Side-chain requirements of a nanobody against ubiquitin-conjugating enzyme E2 Z

A surface that mixes methionine and isoleucine with serine, threonine and aspartate poses a double problem: a binder must cover the nonpolar groups while finding partners for any polar groups it takes away from water. The site examined here spread such a mixture over the helices and loops of ubiquitin-conjugating enzyme E2 Z from an Opitutae bacterium. The binder was a 117-residue nanobody, whose three variable loops are called CDR1, CDR2 and CDR3. All structures and binding outcomes were predicted by computation, and none was measured.

Target sequence, possibly a single domain: MSKNAAKRIMQKDMKVIQTMDLQDMGIHIEFNEENIQQAVAMIIGPKDSVYSNGVLFFKITFPNDYPFSPPKVSYISRGSNRIHPNLYTGYAKDNYLGKVCLSILGTWSGPSWTTIMDVSSVLISIQSLLDNNPLDHEPGFSGKITPTHTSYKKVVEYEKYKTLIIKNIFDIPEEFMCFKGLIEEHYDKCKHEISDSLKDKKNINVTTSVYRINSTLNYEYICNKLKI

Starting nanobody: QVQLQESGGGLVQAGGSLRLSCAASGSIFSKSIVGWYRQAPGKQRELVAVIYDEHTSYADSVKGRFTISRDNAKNTVYLQMDSLRPEDTAVYYCNALVLGQDVPRYWGQGTQVTVSS

Computed backbone of the complex, before any changes:
Amino acid sequence: MSKNAAKRIMQKDMKVIQTMDLQDMGIHIEFNEENIQQAVAMIIGPKDSVYSNGVLFFKITFPNDYPFSPPKVSYISRGSNRIHPNLYTGYAKDNYLGKVCLSILGTWSGPSWTTIMDVSSVLISIQSLLDNNPLDHEPGFSGKITPTHTSYKKVVEYEKYKTLIIKNIFDIPEEFMCFKGLIEEHYDKCKHEISDSLKDKKNINVTTSVYRINSTLNYEYICNKLKI
Amino acid sequence: QVQLQESGGGLVQAGGSLRLSCAASGSIFSKSIVGWYRQAPGKQRELVAVIYDEHTSYADSVKGRFTISRDNAKNTVYLQMDSLRPEDTAVYYCNALVLGQDVPRYWGQGTQVTVSS
Repeated sequence: MSKNAAKRIMQKDMKVIQTMDLQDMGIHIEFNEENIQQAVAMIIGPKDSVYSNGVLFFKITFPNDYPFSPPKVSYISRGSNRIHPNLYTGYAKDNYLGKVCLSILGTWSGPSWTTIMDVSSVLISIQSLLDNNPLDHEPGFSGKITPTHTSYKKVVEYEKYKTLIIKNIFDIPEEFMCFKGLIEEHYDKCKHEISDSLKDKKNINVTTSVYRINSTLNYEYICNKLKI
Repeated sequence: QVQLQESGGGLVQAGGSLRLSCAASGSIFSKSIVGWYRQAPGKQRELVAVIYDEHTSYADSVKGRFTISRDNAKNTVYLQMDSLRPEDTAVYYCNALVLGQDVPRYWGQGTQVTVSS
């Protein structure tokens, strides 16, 4: 059989990414020029979400039978607390690779991958999960506003500053350094908004049974790291 | 289940205009990536225009001539096609990819657009 995966990526996925203009949506992807079946992606947390201005990184591996199987997508976890029901933390100590749960990736129940889909569908779907009520995405918690929802949202907001901003902007993992220029440009545009959003934040302790979180949200630490 | 139905196709002279409609049987378009695709005889289906949230984007071959729009109250997405050319002749399909952790995808049955010289 010919190398159909690389041909499909060049002939469809790359062209659709260009047509949809994903960069204007805060979605960036870089294919490995020596192995186009490997890619890295960066997603900016949507405006009006608890993830706003945060930077998320993903690794993408296209299987040899692509597009008959979906790409494998890993979330690059930079902390111990899960920031979204569908984005797992890394499981091993030196393995930051977290599962991304979407039906089209075969990692969640529901409608499956089809061969006319492409990687843009995956990346846009991931960004769409990043909203203002993250616990709504956990089975059994949809459509509710409970103390657990509120507590988890506070944890996610803190992790945005600690990992999606401090770590991902100022300590970029080596394999994502191709995004350095874009990340610097992003921070220059939003640094005052970030500073303003921290103005009234206080250290608090949060305990929630969902994902067994017991954390100090140390906003004094955050402000010191960002020199605010 | 959601069904998509295209309408508004037909025969038009070059330089003319048509407006295609894609009506959904449910309220899905505000939470979807919605695209118009076209397929000319012997060609592969190609993306022509897309709308997601307030973002619109177009293939280079139709930029400036086609406009995608959405009316969420009517559960309808439109493709306004101006300055039509014979090479725009194709079956036009509406597609919705509904965002979320379950990502269903719906296709309409298509509507024929024929541009004569």

Each trial was made from, and compared with, the best design so far, termed the reference. Residues belong to the binder unless marked as the target's.

In trial 1, Leu99Trp was predicted to be harmful to binding. Leu99, in CDR3, had rested against target Ser128 on a helix, and the variant could not be placed reliably on the target. The indole may have been too bulky for that space.

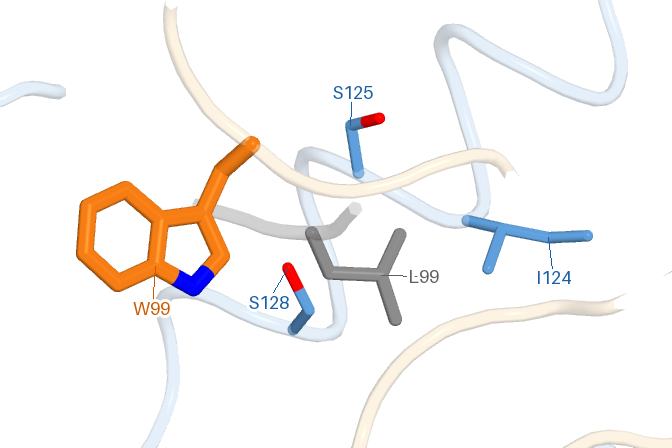
Leu99Trp overlaid on the reference pose, with the old side chain in gray, the new one in orange and target Ile124, Ser125 and Ser128 in blue. Throughout, dashed lines are the polar contacts of just the one model drawn; some don't hold up in repeat predictions, and the text doesn't count them.

With Tyr52Val + Leu99Asn, trial 2 ranked below the reference in predicted binding. Tyr52 in CDR2 had covered target Met25 and Ile124, and Leu99 had met target Ser128. No dependable complex emerged. Valine offers less surface and asparagine is polar, so either mutation could have weakened the packing.

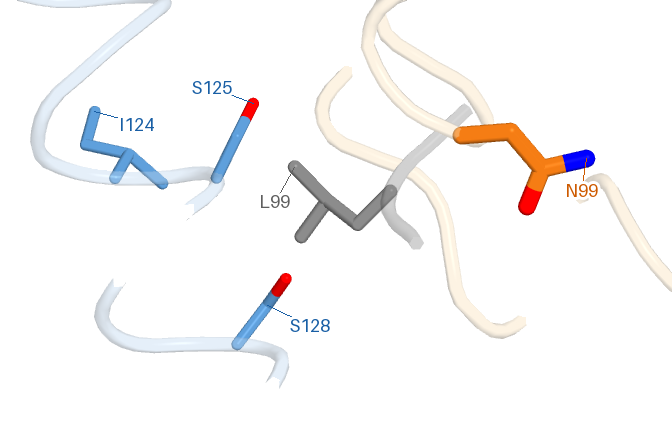
Leu99Asn overlaid on the reference pose beside target Ile124, Ser125 and Ser128.

When introduced in trial 3, Gln101Asp impaired modelled binding. Gln101 in CDR3 had hydrogen-bonded to target Asn86 and the backbone of target His137, lain against target Trp108, and paired its backbone with that of target Ser103. The variant's placement was uncertain, but aspartate probably lacked the reach for this network and added a charge that is costly to bury.

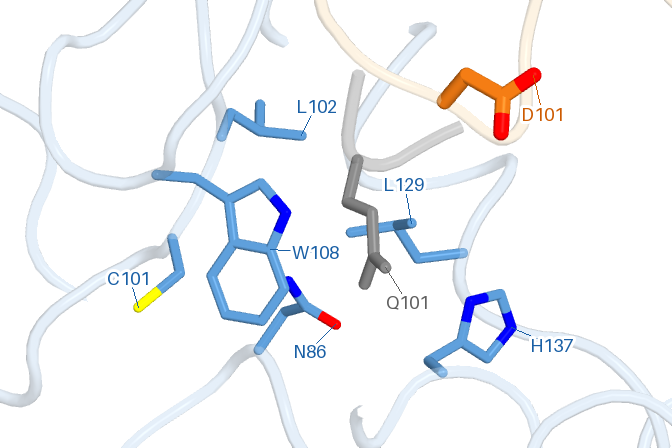
Gln101Asp overlaid on the reference pose among target Asn86, Trp108 and His137.

Under Ile33Leu, in trial 4, the computed interaction was strongly favoured. Ile33 in CDR1 had contacted target Ile124. Leucine kept that contact and also reached target Met20, while Leu99 gained contact with target Ser125. The two side chains are isomers, so moving the branch one carbon outward apparently gave a better fit to this nonpolar patch. The variant became the reference.

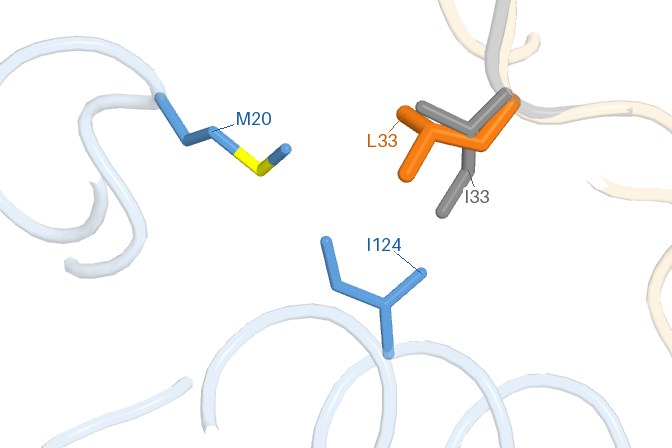
Ile33Leu beside target Met20 and Ile124.

Following Tyr58Ser + Arg105Val in trial 5, the complex showed improved predicted binding. Position 58 in CDR2 only grazed target Thr19, before and after. In CDR3, Arg105 had lain against target Ile116 and Met117, and valine retained the methionine contact. Framework Asp60 also gained a hydrogen bond to target Gln18. Removing a charge beside nonpolar residues may have helped, although neither mutation was tested alone. Both were carried forward.

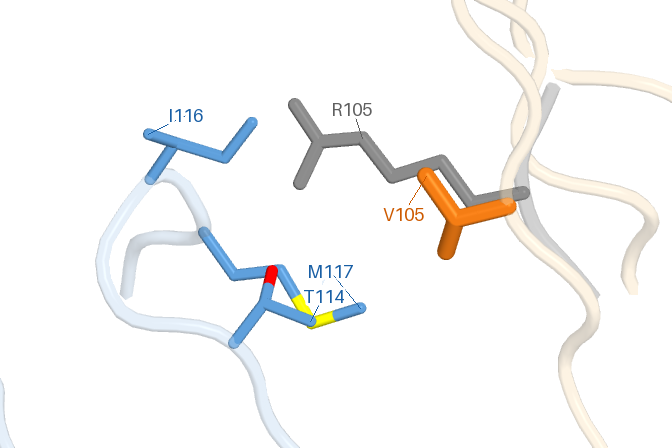
Arg105Val beside target Thr114, Ile116 and Met117.

In trial 6, the sequence containing Val50Met + Leu99Asn was predicted to bind far more loosely. Val50 in CDR2 had touched target Met20, and Leu99 by then spanned target Ile124, Ser125 and Ser128. The variant had no well-defined binding position. Crowding by methionine and loss of the leucine's nonpolar surface were both plausible causes.

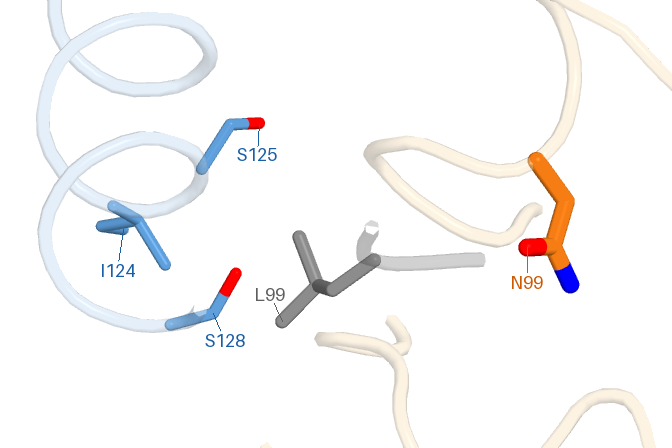
Leu99Asn superimposed on the reference pose near target Ile124, Ser125 and Ser128.

In trial 7, His55Phe + Gln101Asp was very harmful to computed binding. His55 in CDR2 had hydrogen-bonded to target Asp24 and the backbone of target Met20 while resting on target Met25. The new contacts could not be assigned, but a phenyl ring cannot form those bonds. Gln101Asp had already been unfavourable alone, so the share due to His55Phe remained unknown.

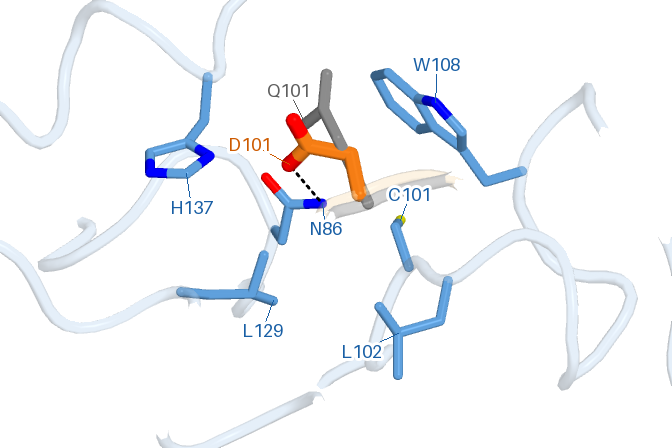
Gln101Asp among target Asn86, Trp108 and His137.

With Asp102Asn, trial 8 ranked far below the reference in predicted binding. Asp102 in CDR3 had hydrogen-bonded to target Trp108 in the starting design, but in the reference it only skimmed target Ser103 and the target loop from Trp108 to Pro111. The variant gave no reliable complex, and these light contacts did not explain so large a loss.

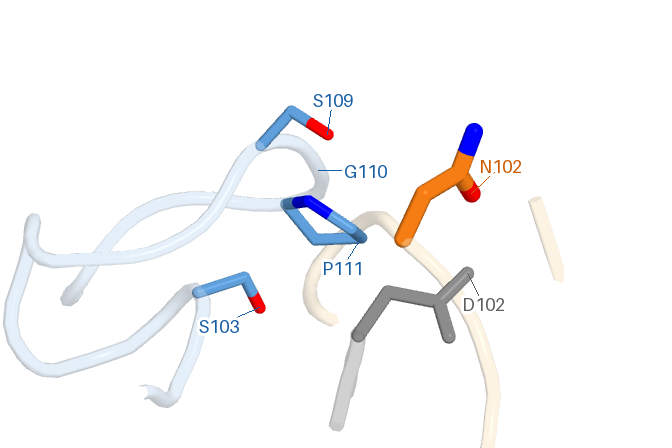
Asp102Asn overlaid on the reference pose near target Ser103, Ser109, Gly110 and Pro111.

When introduced in trial 9, Leu33Tyr severely impaired modelled binding. Leucine had fitted against target Met20 and Ile124, whereas the tyrosine variant could not be positioned with confidence. Together with the isoleucine result, this suggested a patch selective for shape, with little room for a rigid ring bearing a hydroxyl.

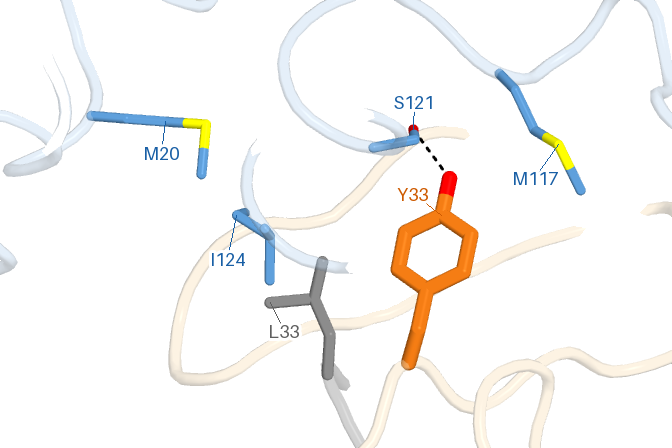
Leu33Tyr beside target Met20, Met117, Ser121 and Ile124.

Under Leu97Gly + Val103Ile, in trial 10, the computed interaction was strongly disfavoured. In CDR3, Leu97 had contacted target Ser121, while Val103 had leaned on target Ile104 and hydrogen-bonded through its backbone to target Ser103. The new arrangement was unresolved. Glycine may have removed packing and loosened the loop, or the larger isoleucine may have displaced the backbone.

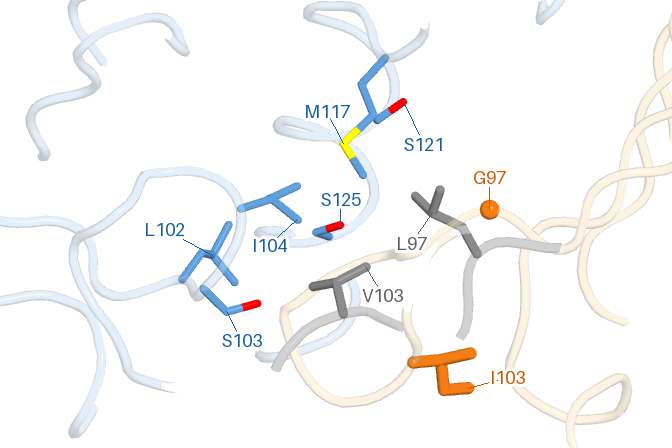
Leu97Gly + Val103Ile overlaid on the reference pose near target Ser103, Ile104 and Ser121.

Following His55Leu + Gln101Phe in trial 11, predicted binding was greatly impaired. Neither new side chain could reproduce the hydrogen bonds from His55 to target Met20 and Asp24, or from Gln101 to target Asn86 and His137. No trustworthy placement was obtained. Nonpolar surface seemed a poor substitute at one or both positions.

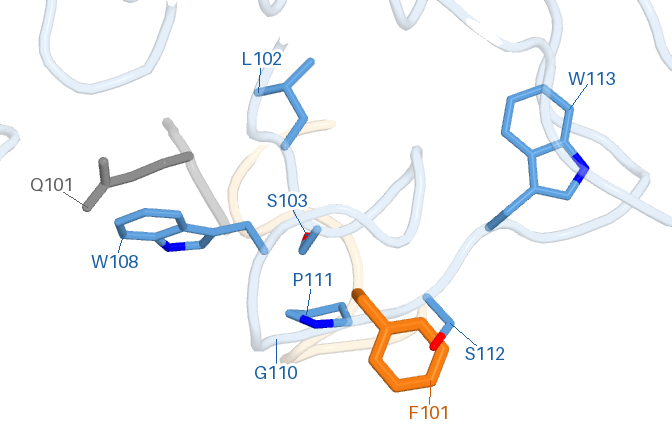
Gln101Phe overlaid on the reference pose near target Leu102, Ser103, Trp108 and Trp113.

In trial 12, the sequence containing Asp102Gln was expected to bind much more loosely. Aspartate's contact with the target loop around Trp108 had been marginal, and glutamine's could not be determined. Because amides of both lengths fared badly, the negative charge may have mattered, perhaps for the conformation of CDR3.

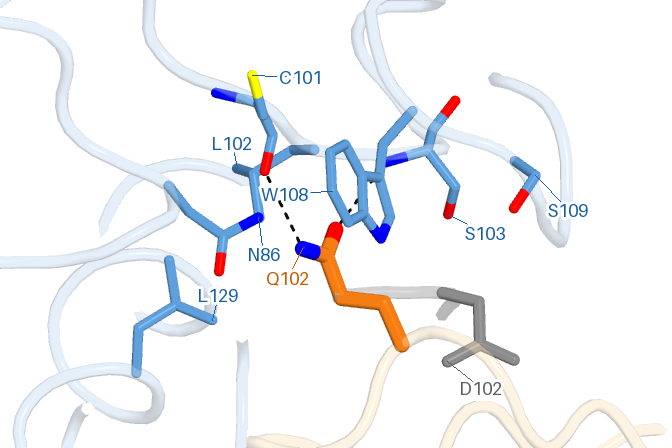
Asp102Gln with target Asn86, Ser103, Trp108 and Ser109.

For predicted binding, Ser57Thr in trial 13 was very harmful. Like serine, threonine at this CDR2 position hydrogen-bonded to the backbone of target Thr19 and touched target Met20. However, His55 lost its hydrogen bond and packing with target Asp24, and Asp60 lost its bond to target Gln18. The extra methyl group may have shifted the loop, preserving local contacts at its neighbours' expense.

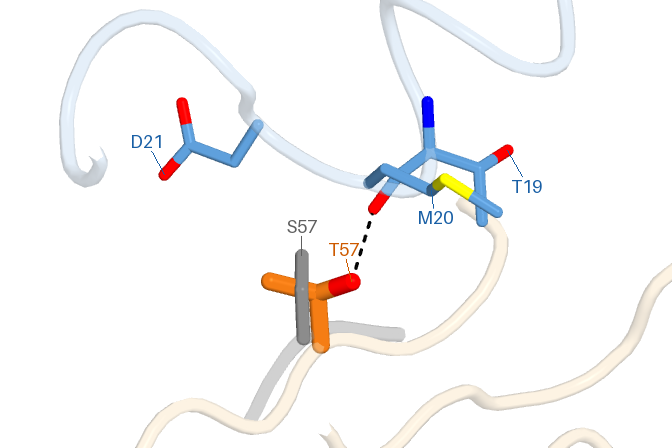
Ser57Thr beside target Thr19, Met20 and Asp21.

With Ser57Tyr + Ala59Thr, trial 14 ranked below the reference in modelled binding. Tyrosine spread over target Lys15, Val16, Thr19 and Met20 but gave up serine's hydrogen bond, and position 59 in CDR2 lost its faint contact with target Thr19. Elsewhere, Leu33 exchanged target Met20 for target Ser121, and framework Leu47 left target Thr19 and Met20. Tyr37 and His55 gained contacts with target Ile116 and Met20, respectively. The new packing apparently did not repay what was displaced.

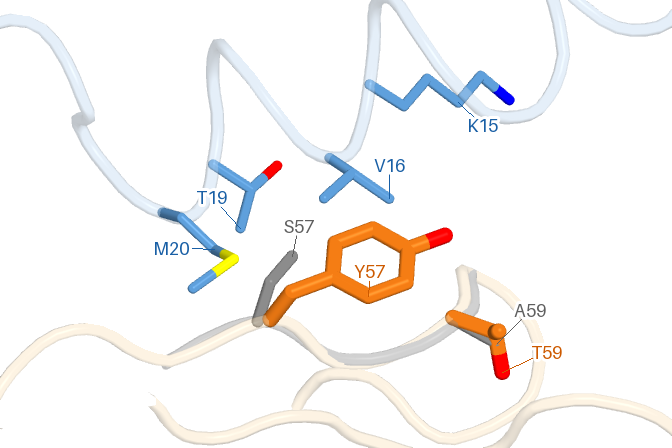
Ser57Tyr + Ala59Thr near target Lys15, Val16, Thr19 and Met20, with the reference overlaid on the variant's pose.

When introduced in trial 15, Ser57Ala + Ser58Asp sharply impaired computed binding. Alanine lacked the hydroxyl that had bonded to the backbone of target Thr19, and aspartate put a charge where Ser58 had brushed the same residue. The binding geometry was uncertain, and either mutation could have been responsible.

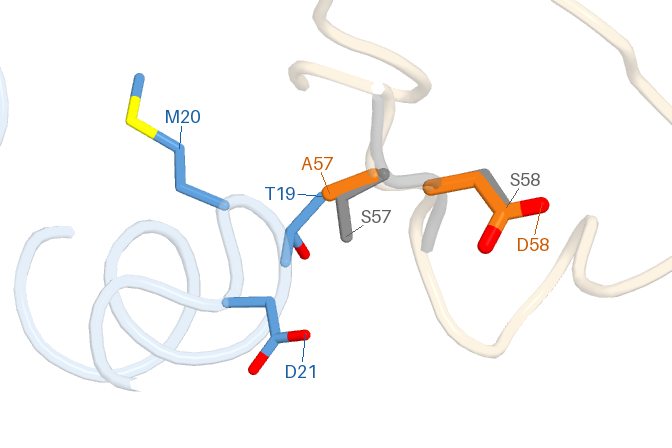
Ser57Ala + Ser58Asp overlaid on the reference pose beside target Thr19, Met20 and Asp21.

Under Asp53Arg + Val105Gln, in trial 16, the predicted interaction was favoured. Asp53 in CDR2 had made no lasting contact, whereas arginine formed a salt bridge with target Asp48. Gln105 kept the packing against target Met117 and added a hydrogen bond to target Thr114, although Leu99 lost contact with target Ile124. Both longer side chains reached polar partners, which plausibly explained the gain, but their contributions were not separated. Both were retained.

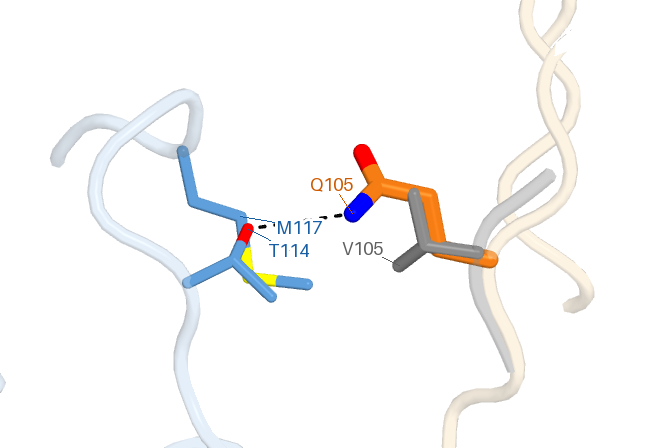
Val105Gln beside target Thr114 and Met117.

This variant was the best overall. It differed from the start by Ile33Leu + Asp53Arg + Tyr58Ser + Arg105Gln and ranked far above it in predicted binding.

Final nanobody: QVQLQESGGGLVQAGGSLRLSCAASGSIFSKSLVGWYRQAPGKQRELVAVIYREHTSSADSVKGRFTISRDNAKNTVYLQMDSLRPEDTAVYYCNALVLGQDVPQYWGQGTQVTVSS

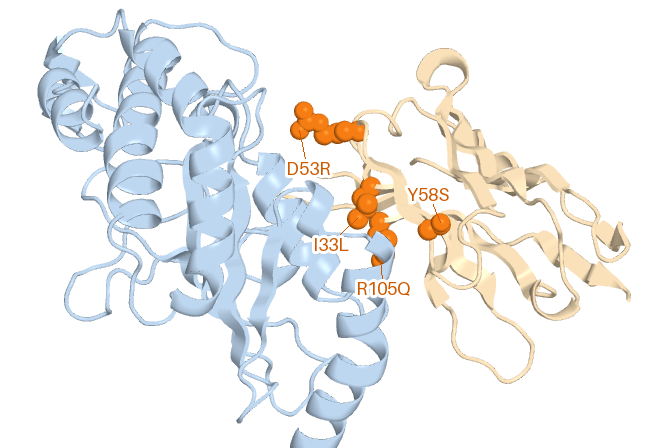
The final complex, with the target in pale blue, the binder in pale orange and the side chains that differ from the start as orange spheres.

The predictions favoured closely fitted nonpolar side chains against the target's helices. The clearest case was leucine at position 33, against target Met20 and Ile124, with Leu47, Val50, Tyr52, Leu97 and Leu99 supplying further packing. They also favoured keeping the hydrogen-bonding side chains of His55, Ser57 and Gln101, along with Asp102 despite its sparse contacts. Arginine at 53 facing target Asp48, serine at 58 and glutamine at 105 facing target Thr114 were supported only as members of pairs. The predictions argued against large aromatic rings at 33 and 99, threonine at 57, aspartate at 101 and neutral amides at 102. Less directly, paired mutations cautioned against removing hydrogen-bonding groups at 55, 57 and 101, or nonpolar surface at 52, 97 and 99.